Interviewer: A glutamate on one of the target's loops meets both a tyrosine and a lysine of our starting minibinder. The target is a MIP18 family-like domain-containing protein from Thermaceae.

Its sequence is: MGGRGAGLGAILKAMDEARKELPTKEQVLEALKVVYDPEIPVNIVDLGLVYDVEVHENGVVDVTMTLTAIGCPAQDVVKADAEMAVMRLPGVQGVNVEFVWTPPWTPARMTEEGKRMMRMFGFNV

The 64-residue starting binder is: MTRRETLSVAIIFSKIGMDYHSDRASFAIRNARSREALAFRKRTKREIRRYYRRKIRRLKRARA

Here is the predicted structure of the unmutated complex.
Amino acid sequence: MGGRGAGLGAILKAMDEARKELPTKEQVLEALKVVYDPEIPVNIVDLGLVYDVEVHENGVVDVTMTLTAIGCPAQDVVKADAEMAVMRLPGVQGVNVEFVWTPPWTPARMTEEGKRMMRMFGFNV
Amino acid sequence: MTRRETLSVAIIFSKIGMDYHSDRASFAIRNARSREALAFRKRTKREIRRYYRRKIRRLKRARA
């Protein structure tokens, strides 16, 4: 019967749940692999579009990234998808995605997996 | 790849992008929490589809 106050074990569990571990930069990058570039159907991580990730002690994650083309209206959807993908990670309290256009992206920034995907389309990378 | 083959791949990429990002926009529409968000996300989806249709048309002309 639930008529007595919370036991010590329940209190300790609630305290433990409040102290969730923050994600690593690598975990953030992995989460971002569900997000795709508007012009090239490869995820933004394997295209090398994510320039920087910073995980702050307060649980805010800052993502600095670019796209292969400026002015595509899908940019808003890409931003929202990136924010959502990172927000789902345990311990994340907020996500800021900033698009930058300098330095310009080049294909040399792709991961080996991104290059493999592009070779499947016939590109010499 | 030849120029014609490169343009054909670009058209395929644009069709994939249109379908994918239209679907992501539809998801955002389904999850809108306000009338303002709903209206904005519906407009965004229309703009996404218009952008890709224009791009595909441009690429097809260049390939011809």
């Amino acid at each position: 019967m639930g008529g007595r106050g919370a036991g010590l074990g329940a209190i300790l569990k609630a305290m433990d749940e409040a102290r969730k571990e923050l994600p690593t930069k690598e975990q953030v990058l992995e989460a971002l692999k569900v997000v795709y570039d508007p012009e090239i159907p490869v995820n933004i991580v394997d295209l090398g579009l994510v320039y920087d990730v910073e995980v702050h002690e307060n649980g805010v994650v800052d993502v600095t990234m670019t796209l292969t083309a400026i002015g595509c209206p899908a940019q808003d959807v890409v931003k929202a998808d990136a924010e959502m993908a990172v927000m789902r990670l345990p311990g994340v309290q907020g996500v800021n995605v900033e698009f930058v256009w300098t330095p310009p992206w080049t294909p040399a920034r792709m991961t080996e997996e991104g290059k493999r995907m592009m070779r499947m389309f016939g590109f010499n990378v | 790849m030849t120029r014609r083959e490169t343009l054909s791949v670009a058209i395929i990429f644009s069709k994939i992008g249109m379908d994918y990002h239209s679907d992501r926009a539809s998801f955002a529409i389904r999850n809108a929490r306000s009338r303002e968000a709903l209206a904005f996300r519906k407009r965004t989806k229309r703009e996404i589809r218009r952008y890709y249709r224009r791009k595909i048309r441009r690429l097809k002309r260049a390939r011809a």

How do the two fit together?

Designer: That glutamate is E39. Two binder helices cover its loop, the target helix containing P73 to M84, and a patch around target F121 and F123. Every structure and outcome here is computed, with each effect judged by a score for the modelled interface and nothing measured in a lab. Each mutant is compared with the baseline, the best design so far.

Interviewer: What happens with Y51F? Binder Y51, on the second helix, hydrogen-bonds to target E39 and rests against C72 and P73.

Designer: Predicted affinity is far lower, and no reliable pose emerges. Phenylalanine keeps the ring and lacks only the hydroxyl, which suggests that the bond to E39 is an important anchor.

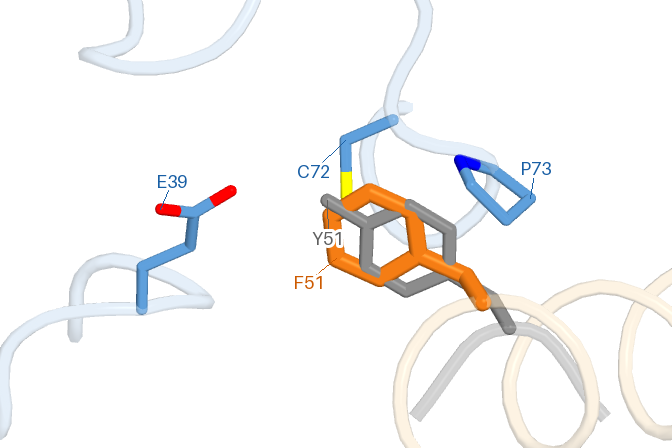
Y51F is shown near target E39, C72 and P73, with the old side chain gray, the new one orange and target residues blue. These views use one predicted model apiece and draw its polar contacts as dashes; some don't hold up in repeat predictions, and the text doesn't count them.

Interviewer: And I16V/F27L/Y51H? Besides Y51, this changes two residues of the first helix: I16, touching target P41, and F27, touching target M84.

Designer: This mutant is far inferior by the score and cannot be placed with confidence. Histidine may be too short to reach E39 as tyrosine does, but either of the other mutations could share the blame.

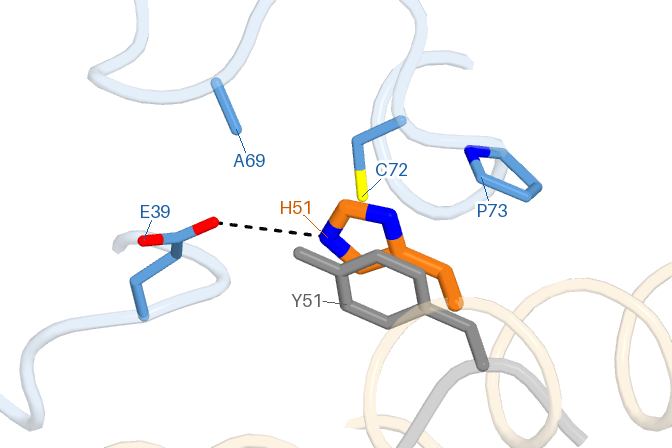
Y51H is shown with target E39, A69, C72 and P73.

Interviewer: H21, on the binder's first helix, lies against target P38 and A74. How does H21V fare?

Designer: It is a much poorer predicted binder, without a dependable pose. A short, branched valine probably cannot fill the space the ring occupies, and it is also less suited to a helix.

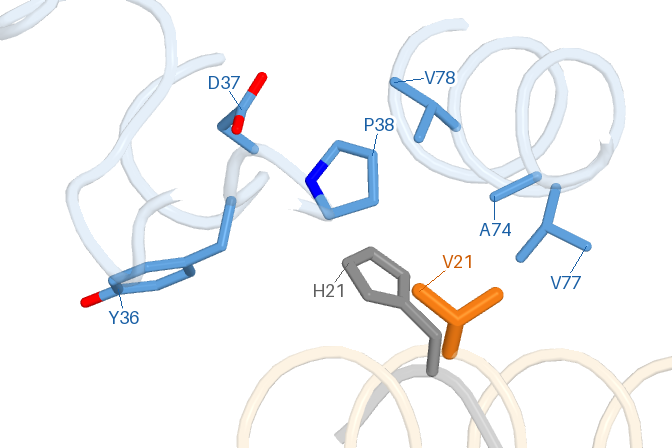
H21V appears among target Y36, D37, P38, A74, V77 and V78.

Interviewer: Farther along that helix, A28 has no consistent contact with the target. What does A28Y do?

Designer: Predicted affinity is far higher, and this becomes the baseline. Y28 lies against target A80 and M84, hydrogen-bonding to the backbone of A80 and D81 and to the D81 side chain. Binder Y20 loses its hydrogen bond to the target V34 backbone. The likely gain is that a large ring covers helix surface that alanine cannot reach.

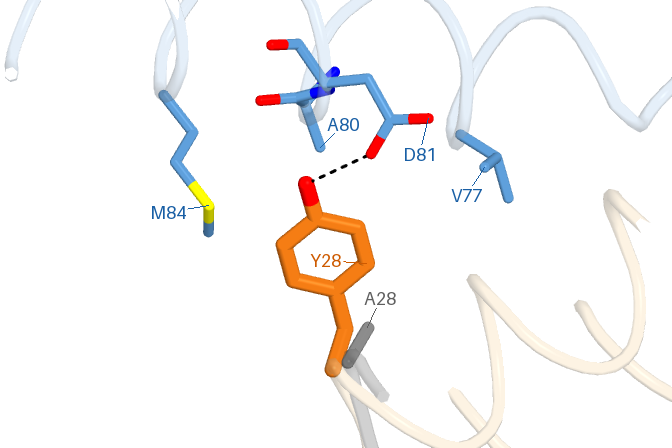
A28Y is shown beside target V77, A80, D81 and M84.

Interviewer: What about I48R, on the second helix, where the isoleucine sits against target P73 and A74?

Designer: By the score it is far inferior, and its placement is uncertain. Proline and alanine offer a small nonpolar surface, which presumably suits a compact hydrocarbon better than a long, charged arginine.

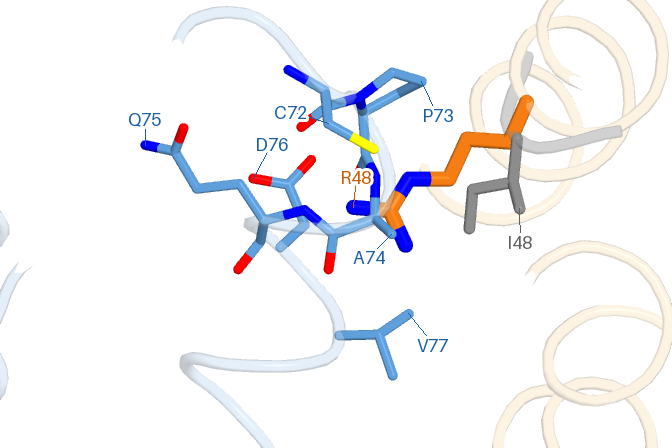
I48R is laid onto the earlier design's pose, near target C72, P73, A74 and V77.

Interviewer: Its neighbor E47 only grazes target P73 in this baseline. How does E47K compare?

Designer: It is a better predicted binder and is carried forward with A28Y. K47 rests on P73, and the bond from binder Y20 to target V34 returns. No new salt bridge appears, so the benefit may come from removing a negative charge near an acidic site that includes target E39 and D76.

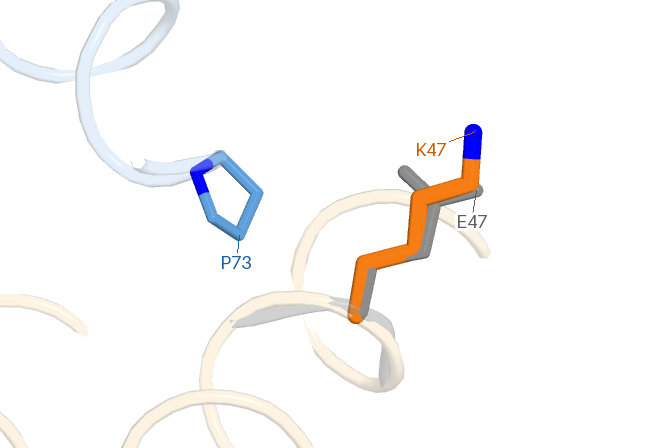
E47K is shown next to target P73.

Interviewer: Binder M1 sits in a loop, touching target G122 and F123. What comes of M1Y?

Designer: Predicted affinity is lower, so methionine stays. Y1 contacts target F121 and G122 and hydrogen-bonds to the F121 backbone, but it leaves F123, while binder F13 loses touch with target I40. The added bond apparently does not repay the disturbed packing.

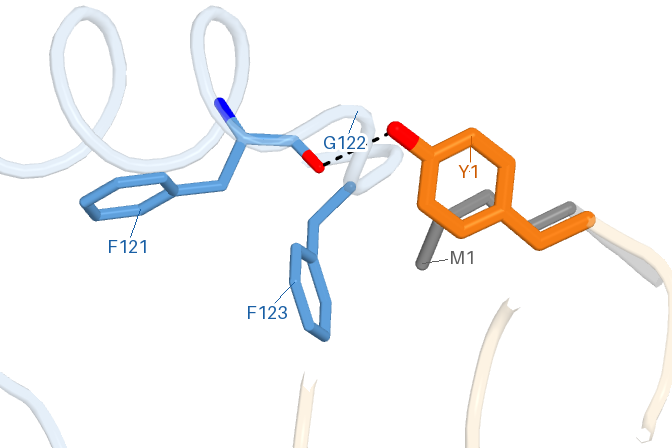
M1Y is shown with target F121, G122 and F123.

Interviewer: What does Y51L give? The baseline tyrosine bonds to target E39 and lies against it, C72 and P73.

Designer: A far poorer predicted binder, with no trustworthy pose. Leucine is hydrophobic but has neither the flat ring nor the hydroxyl. As with phenylalanine, nonpolar bulk alone seems insufficient here.

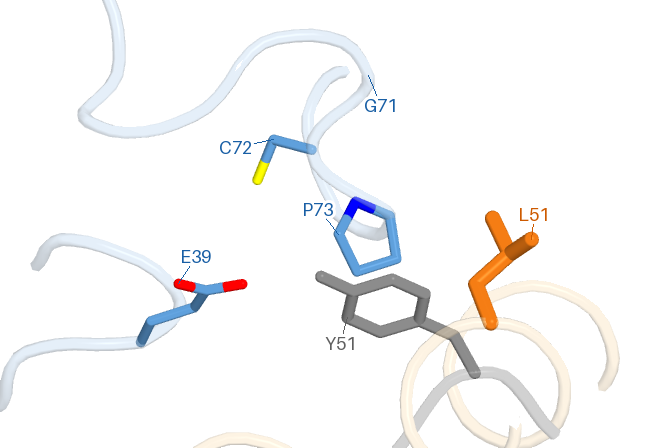
Y51L appears beside target E39, G71, C72 and P73.

Interviewer: Take Y20L/H21L/Y51N. Binder Y20 bonds to the target V34 backbone and touches Y36, binder H21 touches target A74, and Y51 holds E39 as before.

Designer: The mutant is far inferior by the score, and it docks differently. L21 meets target Y36, P38 and P41, while L20 only brushes P73 and V77, and N51 scarcely reaches V34 and Y36. Losing the Y51 anchor could explain the shift, though the three mutations cannot be separated.

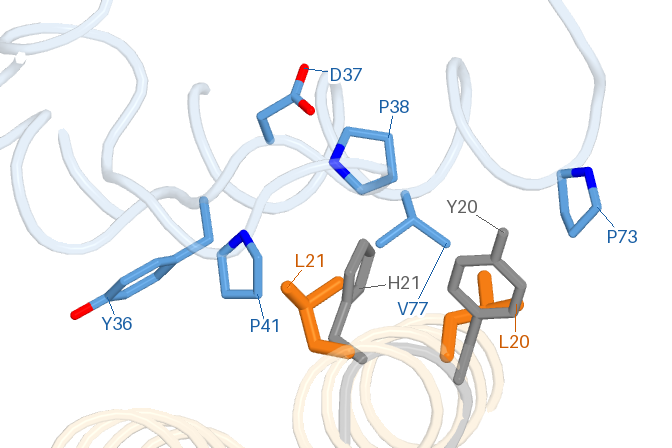
H21L and Y20L are shown with the old binder laid onto the new pose, near target Y36, P38, P41, P73 and V77.

Interviewer: And F13A/F27M/F40L? On the first helix, F13 nestles among target I40, P41, F121 and F123, and F27 touches M84. On the second, F40 skims target D76.

Designer: Predicted affinity is much lower, and no convincing complex forms. I suspect F13A most, since it removes a ring bridging two hydrophobic parts of the target, but no mutant tests it alone.

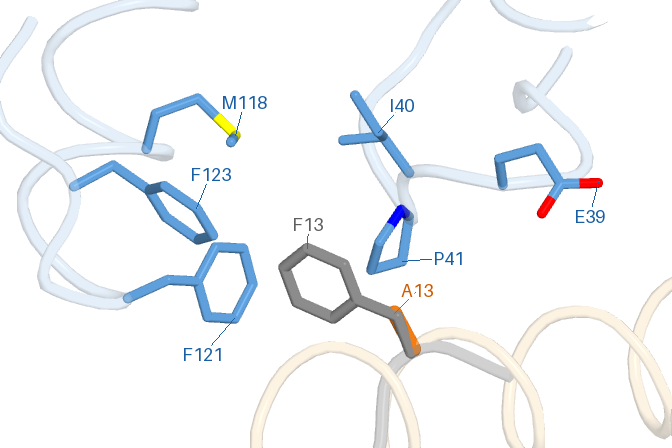
F13A is laid onto the earlier design's pose, among target I40, P41, F121 and F123.

Interviewer: How about Y20F/Y52M/K55Y? Y20 contacts target V34 and Y36. On the second helix, Y52 hydrogen-bonds to the target P38 backbone, and K55 forms a salt bridge with E39.

Designer: That is a much poorer predicted binder, and its pose is unresolved. Two hydroxyls and a positive charge disappear from their positions together, plausibly loosening the hold on the E39 loop. Their individual costs remain unknown.

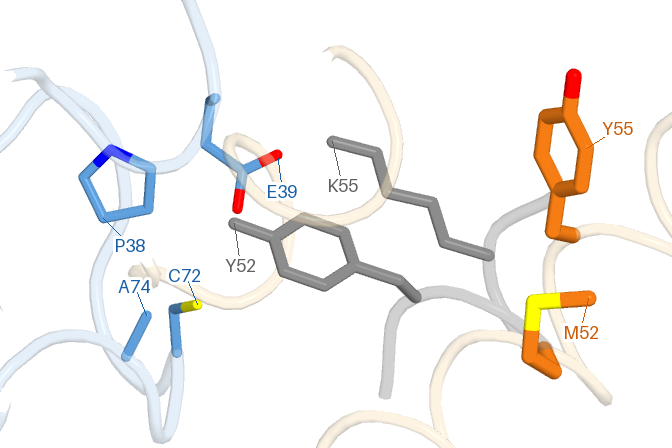
Y52M and K55Y are laid onto the earlier design's pose, near target P38, E39, C72 and A74.

Interviewer: V9, on the binder's first helix, leans on target F123. What is the effect of V9Y?

Designer: It is far inferior by the score. Y9 contacts target F121 instead and bonds to its backbone, and binder F13 again loses target I40. As with M1Y, a bulky ring seems to upset the fit around this patch despite adding a hydrogen bond.

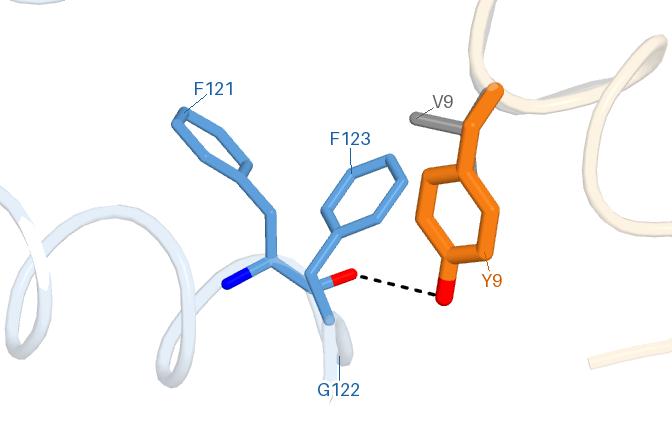
V9Y is shown alongside target F121, G122 and F123.

Interviewer: On the same helix, R24 lies across target V77 and forms a salt bridge with D81. What happens with R24A?

Designer: Predicted affinity is far lower, with no pose to rely on. Alanine gives up both the charge pairing and the long aliphatic stem, and either loss may matter.

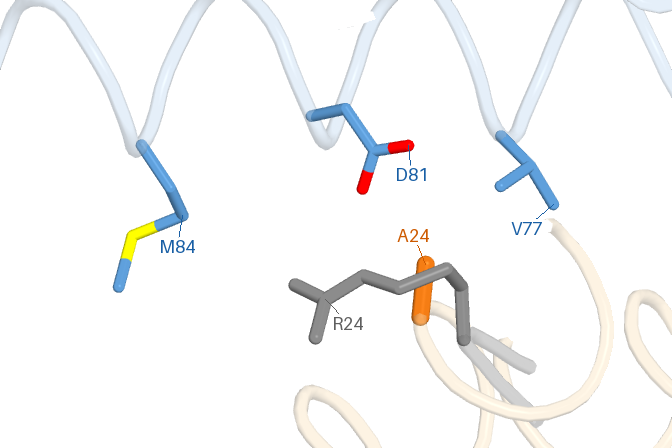
R24A appears with target V77, D81 and M84.

Interviewer: What about I12M/H21F/R41W? H21 touches target A74, while I12 on the first helix and R41 on the second make no lasting contact.

Designer: This mutant is superior by the score, and all three mutations enter the baseline. M12 reaches target F121. F21 fits among target Y36, D37, P38, A74, V77 and V78, and W41 covers D76, V77 and A80. Binder F40 settles against D76, while Y20 loses its bond to V34. Phenylalanine may fill a largely nonpolar hollow that valine cannot, but the credit belongs to the set.

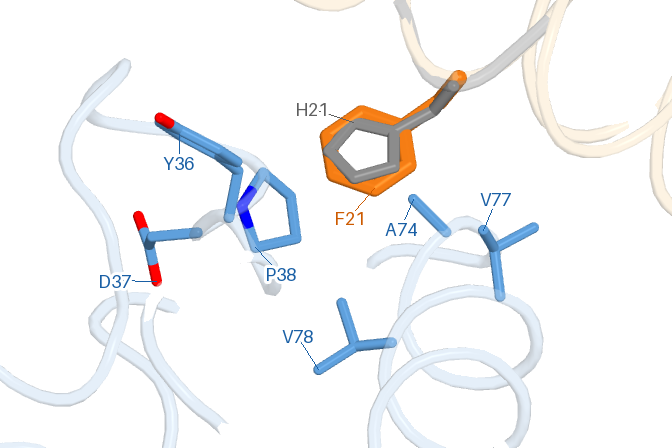
H21F is shown among target Y36, D37, P38, A74, V77 and V78.

Interviewer: Binder Y28 now rests on target A80 and hydrogen-bonds to A80 and D81. How does Y28F fare?

Designer: Predicted affinity is about the same, and the baseline keeps tyrosine. F28 lies against A80 and D81 without those bonds. This suggests that the ring supplies most of the advantage over alanine, in contrast to position 51, where removing a hydroxyl is very costly.

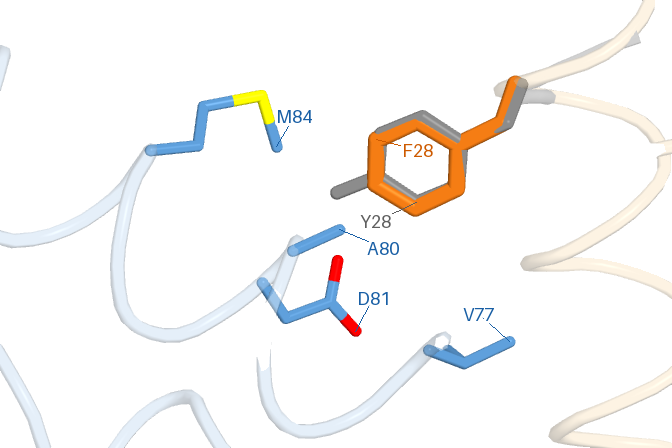
Y28F is shown beside target V77, A80, D81 and M84.

Interviewer: And K47L, where the binder's lysine rests against target P73?

Designer: The two are roughly level by the score, so lysine stays. L47 touches P73 too. Since a neutral residue does as well, the earlier gain probably reflects losing glutamate more than acquiring a positive charge.

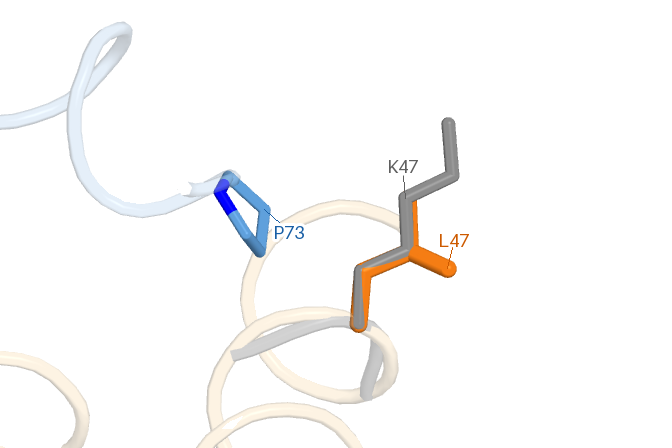
K47L appears next to target P73.

Interviewer: Which design ranks best overall?

Designer: The one carrying I12M/H21F/A28Y/R41W/E47K. It is a far better predicted binder than the start, with a confidently modelled interface.

Its sequence is: MTRRETLSVAIMFSKIGMDYFSDRASFYIRNARSREALAFWKRTKRKIRRYYRRKIRRLKRARA

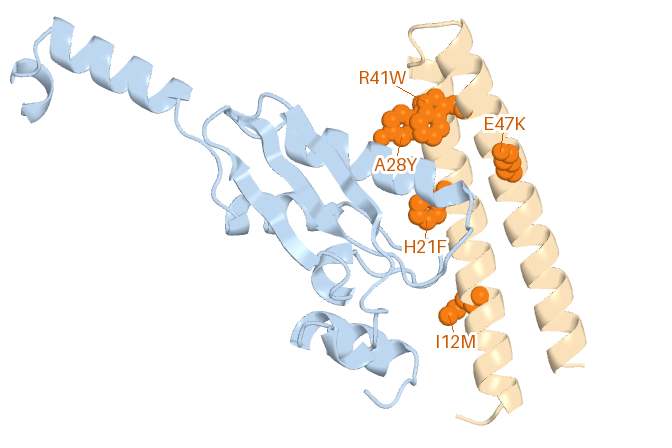
The whole final complex shows the target in pale blue and the binder in pale orange, with side chains that differ from the start as orange spheres.

Interviewer: So what does this target want from a binder?

Designer: The predictions favor two polar anchors with hydrophobic packing between them. Single mutations support tyrosine at binder position 51 for target E39, arginine at 24 for D81 and V77, and nonpolar isoleucine at 48 against P73 and A74. They also favor an aromatic ring at 28 over target A80, and lysine or leucine in preference to glutamate at 47.

Evidence from combined mutations is less direct. It favors F13 between the target's I40 and F121 regions, F21 between its loop and helix, M12 and W41 for further packing, and Y52 and K55 to hold target P38 and E39.

The predictions argue against replacing Y51, shrinking position 21 or 24, putting arginine at 48, or placing tyrosine at 1 or 9. Near target F121 and F123, they favor preserving the existing packing over adding a hydrogen bond.